Designing a minibinder against a KTSC domain-containing protein

The target is a KTSC domain-containing protein from Gammaproteobacteria, and the sequence used here may be just one domain of it. Its binding site spans helices and loops, and the binder is an 85-residue miniprotein.

Target sequence: MTKYRNLNGNSSVAGYEITPYHIDIVFNDNSLYRYDYGVTGQSHVETMKSLALRGWGLCSYIQRFVKKKYAAKSKYLSI

Starting binder: QNTYKLTRKEMLYFSEEFEEIAEEYMEKGDDHKAAAAGAFSVILGELAEQAEVETINTSDYNLPEDLVEKFKEIVEEFRKEKENQ

Predicted structure:
Amino acid sequence: MTKYRNLNGNSSVAGYEITPYHIDIVFNDNSLYRYDYGVTGQSHVETMKSLALRGWGLCSYIQRFVKKKYAAKSKYLSI
Amino acid sequence: QNTYKLTRKEMLYFSEEFEEIAEEYMEKGDDHKAAAAGAFSVILGELAEQAEVETINTSDYNLPEDLVEKFKEIVEEFRKEKENQ
Repeated sequence: MTKYRNLNGNSSVAGYEITPYHIDIVFNDNSLYRYDYGVTGQSHVETMKSLALRGWGLCSYIQRFVKKKYAAKSKYLSI
Repeated sequence: QNTYKLTRKEMLYFSEEFEEIAEEYMEKGDDHKAAAAGAFSVILGELAEQAEVETINTSDYNLPEDLVEKFKEIVEEFRKEKENQ
């Protein structure tokens, strides 16, 4: 899991993992969401990858434009 | 023109305009342009949280050419209205 840089300093996103066809996002509450081409859509997923790598706007983009269009939700446990 | 020096007020205003543009493209089914406009909207909003003034270059934001033209129009219209105040 890659640490989200959070250049704005107030994002709820803690980390992400990028694969060819999805992005996984871990939030500060340890929730894990998978966003994929099938459920979320390719344009959203590719945009979220770009925002994740940039370190700006990822959480806001999800809340405003992606909302509940995730393929899976679970709990992320790290030591 | 691809480079803009934007105030916090302008960044917030243009962020809201691009949110509306993104919603319009979502309704039309143009997912690529909707996502591009949405990303630009959220970036502008977060930049406004961090600074009173930012310099941006629209070529850095992967905007389709018609959205680059739309942004130019919105900036010109907003600044023209400000001249009348």

The target's helices contribute S43, T47, S50, L51, R54, S60, Y61, R64 and F65 to the site, and its loops add N8, N10, W56 and G57. The binder meets this surface mainly with its second helix. All structures and binding effects described here are computed by a model, not measured. Mutations always refer to the binder, and each candidate is built on and compared with the current lead, initially the starting design.

The first candidate carries H32E/L47M, both in the second helix. H32 makes a backbone hydrogen bond to target S43, and L47 rests against target W56. The pair is predicted to improve binding and becomes the current lead. E32 and M47 only graze those same partners, so the contacts do not explain the gain.

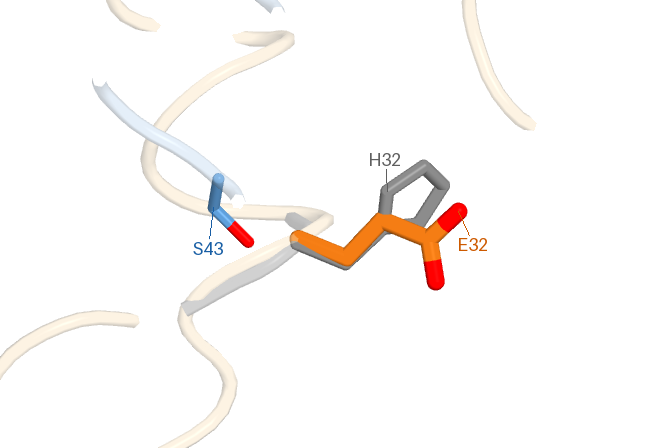
H32E beside target S43, with the old side chain in gray, the new one in orange and the target in blue. Here and below, any dashes link polar atoms that lie close in one sampled model; the description keeps to bonds found in a majority of the models.

Next comes V42A/Q50P. V42 sits against target G57, S60 and Y61, while the loop residue Q50 hydrogen-bonds to target N8 and touches W56. Predicted affinity is higher, and both mutations are kept. A42 retains its neighbors, and P50 stays on target W56 but gives up the bonds to N8. Binder S41, I43 and E46 gain contacts with target R64, W56 and the S60 backbone, respectively. A smaller side chain may let the helix settle closer, or proline may stiffen the loop.

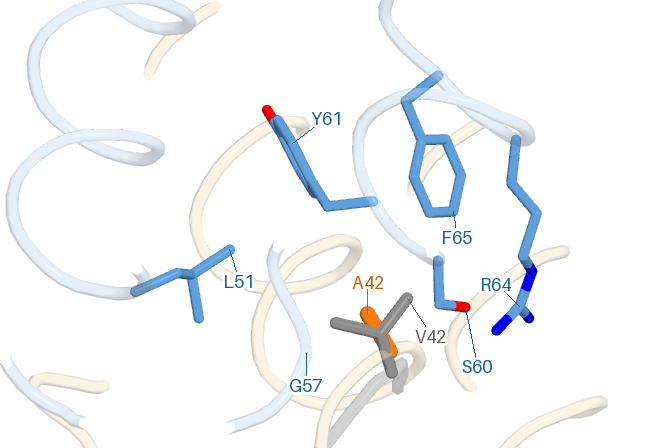
V42A among target L51, G57, S60, Y61, R64 and F65.

E19D/A35S alters both helices. E19, in the first, forms a salt bridge with target R64 and leans on F65, while A35 touches target S43. Predicted affinity is about the same, so the lead stands. S35 hydrogen-bonds to target S43 and reaches T47, but the shorter D19 hardly reaches its partners. A gain at one position may offset a loss at the other.

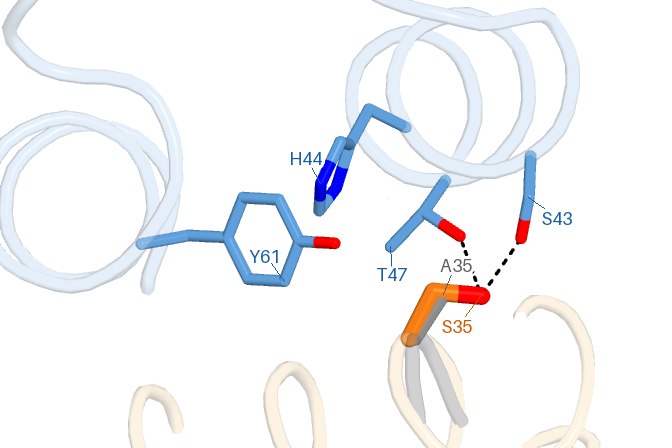
A35S near target S43, H44, T47 and Y61.

D31N/E32R replaces two acidic residues in the second helix that only brush target S43. It is expected to reduce affinity sharply and is dropped. The new side chains make equally faint contact, leaving the loss unexplained at the interface. One possibility is that negative charge here stabilizes the start of the helix or complements the positively charged target.

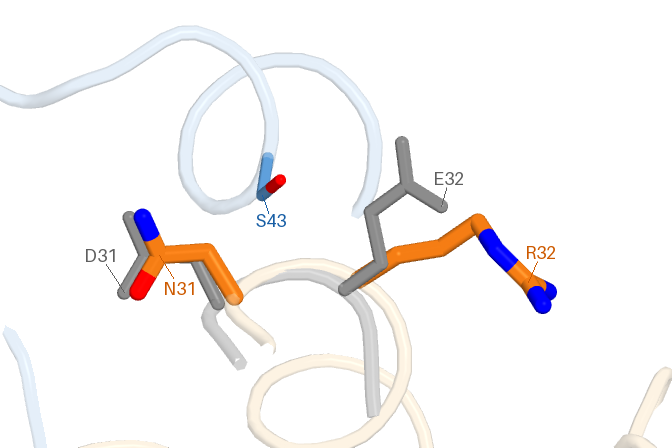
D31N/E32R beside target S43.

I43P changes a mid-helix residue that lies against target L51, R54 and W56. Predicted affinity is much lower, and isoleucine stays. P43 touches target L51 and G57, while binder A39 loses its contact with L51. Proline lacks the backbone hydrogen-bond donor that a helix needs, so it probably distorts the main binding element as well as removing nonpolar surface.

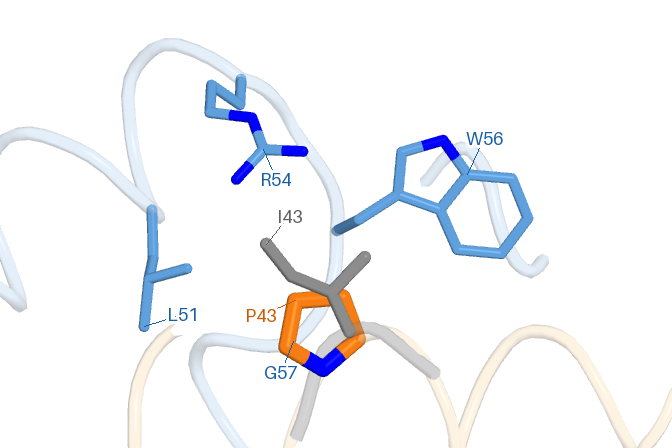
I43P with target L51, R54, W56 and G57.

S59K concerns a loop serine with no stable contact to the target. Predicted binding is essentially unchanged, and the mutation is not kept. Lysine finds no partner either, which likely explains why the added charge matters little.

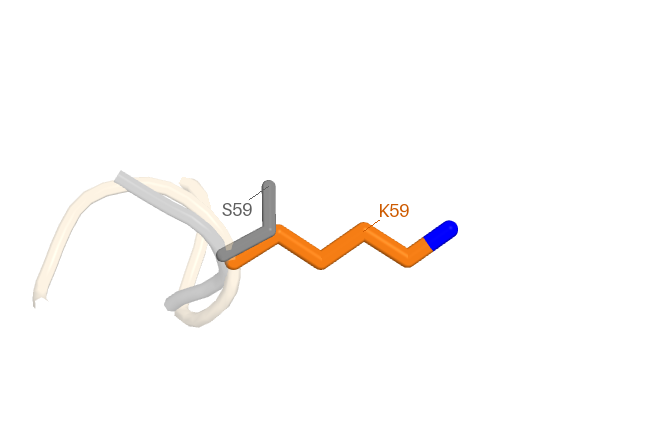
S59K, with no target residue near enough to be shown.

S41D/E49T replaces two hydrogen-bonding residues in the second helix: S41 bonds to target R64, and E49 to target N8. The candidate is predicted to impair binding and is set aside. D41 forms a salt bridge with target R64, but binder E19 loses its own, and T49 merely skims target N10. The new bridge may simply displace an existing one while the bond to N8 is lost.

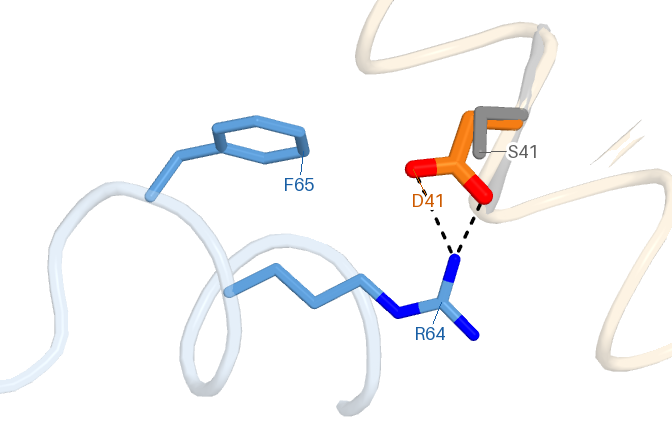
S41D next to target R64 and F65.

E46D shortens an acidic side chain by one carbon. E46 lies against target N8, W56, G57 and S60, hydrogen-bonding to the backbone of the last two. The mutation is expected to enhance affinity and joins the lead. D46 keeps the bond to target G57 and adds a backbone hydrogen bond with N8, against which binder E49 now also rests. Aspartate seems to fit closer to these loops while preserving a carboxylate to accept a bond from the target backbone.

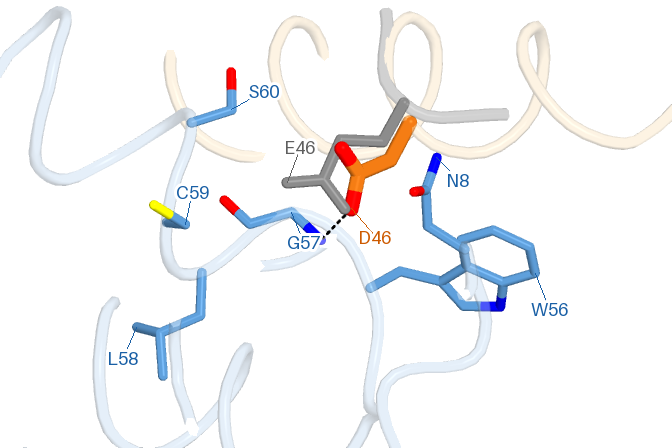
E46D with target N8 and the stretch from W56 to S60.

A39M enlarges a second-helix residue that touches target L51. Predicted affinity holds level, so the lead is unchanged. Methionine reaches both T47 and L51 on the target, but binder A42 loses target S60, and binder I43 and Y61 lose target R54. The added packing appears to be paid for elsewhere.

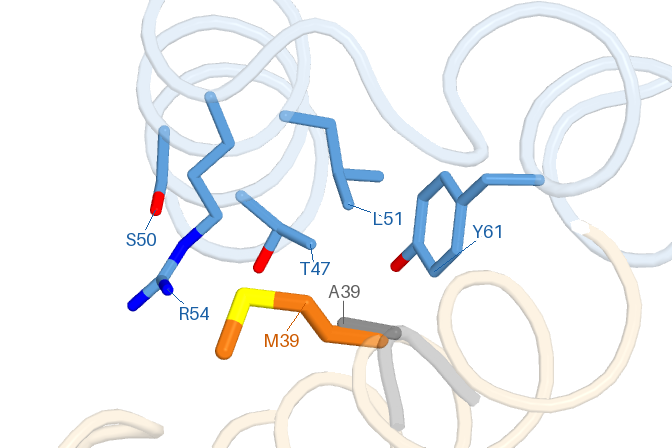
A39M among target T47, S50, L51, R54 and Y61.

In E23F/E49Q, the first-helix E23 has no lasting target contact, whereas E49 hydrogen-bonds to target N8 and N10. The pair is predicted to diminish binding and is discarded. F23 reaches target F65 as binder E19 loses it, and Q49 touches target N8 without the former hydrogen bonds. Competition for F65 or the lost bonds could be responsible.

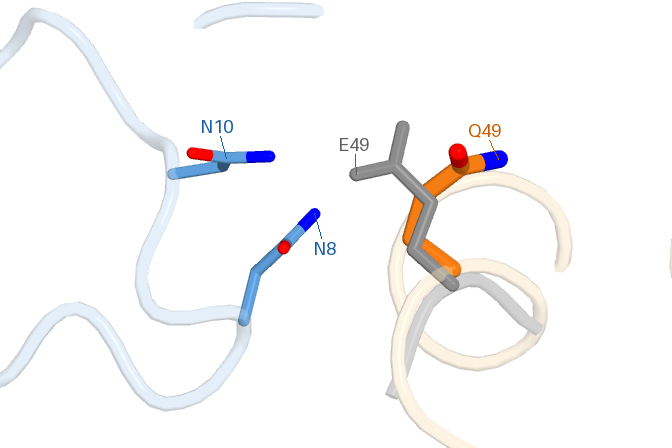
E49Q beside target N8 and N10.

A39M/E49Q recombines two mutations, again replacing the alanine on target L51 and the glutamate bonded to target N8 and N10. Predicted binding is about equal to that of the lead, which stays. M39 spans target T47 and L51, Q49 rests on target N8, and binder D46 gains a hydrogen bond to N8. Because E49Q is tolerated here, E23F looks the likelier cause of the previous loss, though methionine could be masking a cost.

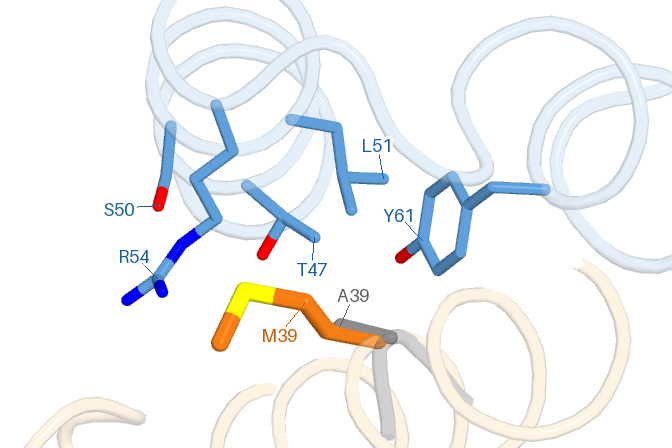
A39M with target T47, S50, L51, R54 and Y61.

M47W puts a large aromatic ring where methionine lies against target W56. It is predicted to impair binding severely and is rejected. W47 still touches that tryptophan, but binder I43 loses target R54 and W56, and D46 no longer packs against target N8. The rigid ring probably crowds its neighbors out of position.

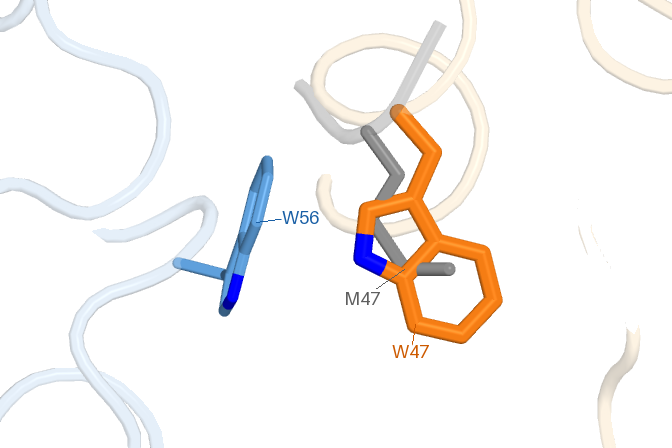
M47W beside target W56.

A35G/D46L alters the alanine on target S43 and the aspartate engaging target N8, W56 and G57. Predicted affinity is far lower, and neither mutation is kept. The model cannot place this binder reliably, so its contacts are unknown. Leucine cannot form the carboxylate's hydrogen bonds, and glycine tends to loosen helices, so either could contribute.

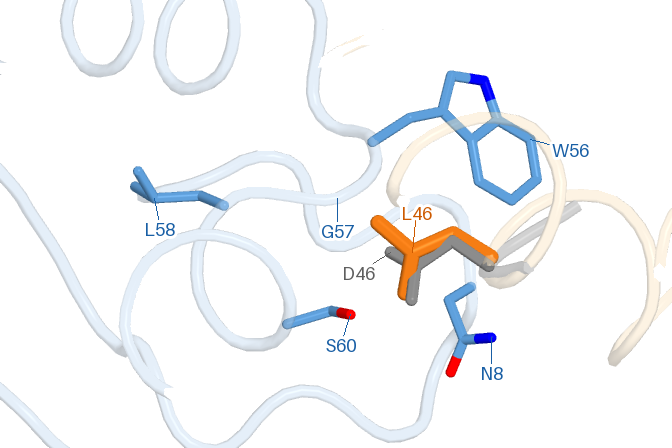
D46L overlaid on the lead's pose, near target N8, W56, G57, L58 and S60.

A39M/T58I pairs the replacement of the alanine on target L51 with that of a loop threonine lacking any steady target contact. The combination is predicted to boost binding and becomes the current lead. M39 covers target T47 and L51, and binder D46 and P50 gain contacts with target N8, although packing on target R54 is lost. Since A39M alone is neutral, T58I appears to matter, by itself or together with methionine. I58 has no stable target partner, so its effect may be indirect, perhaps through the binder's own fold.

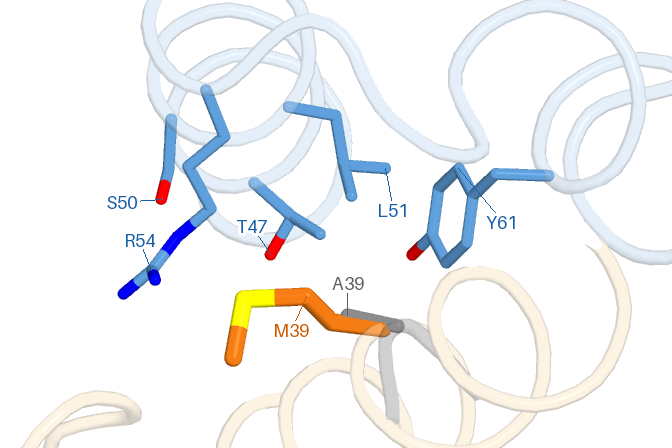
A39M facing target T47, S50, L51, R54 and Y61.

M47Y/E49T replaces the methionine on target W56 and the glutamate bonded to target N8. It is expected to reduce affinity greatly, and the lead stands. Both new residues touch the same partners, but T49 makes no hydrogen bond, and binder I43 again loses target W56. This echoes M47W and suggests that aromatic bulk fits poorly, although E49T may share the blame.

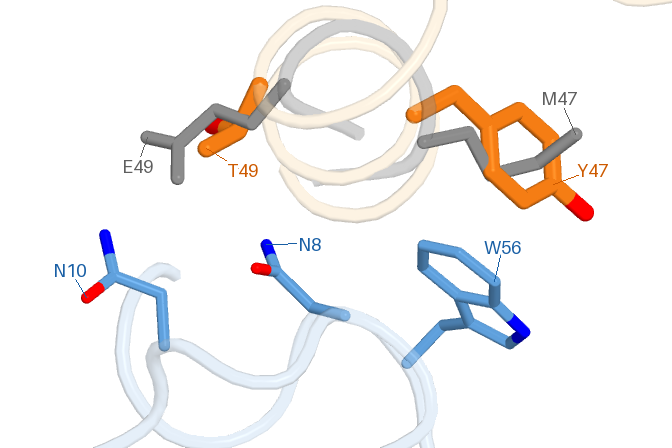
M47Y/E49T with target N8, N10 and W56.

A42Q/D46Y changes residues one helical turn apart. A42 touches target G57 and Y61, and D46 hydrogen-bonds to target N8 and G57. Predicted affinity is much lower, and the candidate is dropped. No dependable bound arrangement emerges. Both positions face a target glycine at close range, so larger side chains plausibly have no room.

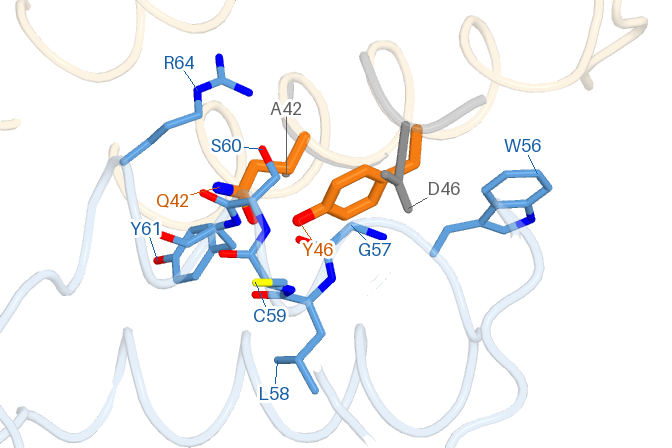
A42Q/D46Y overlaid on the lead's pose, with target W56 through Y61 and R64.

M26V/Y61K alters two peripheral residues: first-helix M26 grazes target F65, and the binder's loop residue Y61 grazes target R54. The pair is predicted to diminish binding strongly and is not kept. The model finds no trustworthy placement, and such light contacts do not account for the loss. These residues may support the binder's fold, or lysine may be repelled by target R54.

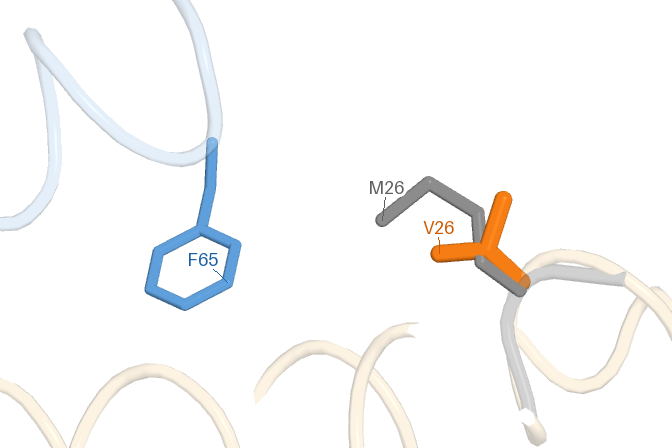
M26V overlaid on the lead's pose, beside target F65.

The best design overall is the lead established by A39M/T58I. It carries H32E/A39M/V42A/E46D/L47M/Q50P/T58I, its interface is modeled with confidence, and its predicted affinity is far higher than that of the starting binder.

Final binder: QNTYKLTRKEMLYFSEEFEEIAEEYMEKGDDEKAAAAGMFSAILGDMAEPAEVETINISDYNLPEDLVEKFKEIVEEFRKEKENQ

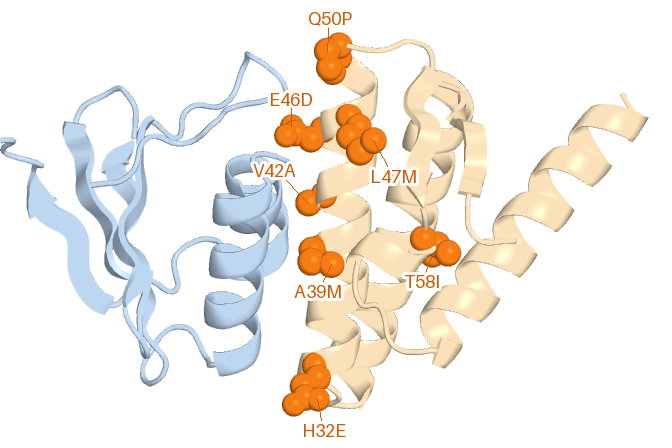
The final complex, with the target in pale blue, the binder in pale orange and the mutated side chains as orange spheres.

Against this target, the predictions favor an unbroken helix seated close to target G57, with a small residue at binder position 42 and a short carboxylate at 46 that bonds to target N8 and the G57 backbone. Nonaromatic, hydrophobic side chains at binder positions 39, 43 and 47 cover target T47, L51 and W56, with M39 favored when accompanied by I58. Around this center, binder E19 and S41 engage target R64, binder E49 and P50 meet target N8, and binder D60 makes a backbone hydrogen bond to target R54.

The predictions disfavor proline at binder position 43 and aromatic bulk at 47. Paired mutations also argue, less specifically, against large residues at 42 and 46, threonine at 49, loss of negative charge at 31 and 32, and replacing binder M26 and Y61 together. A new contact that displaces an existing one is not, by itself, expected to enhance affinity.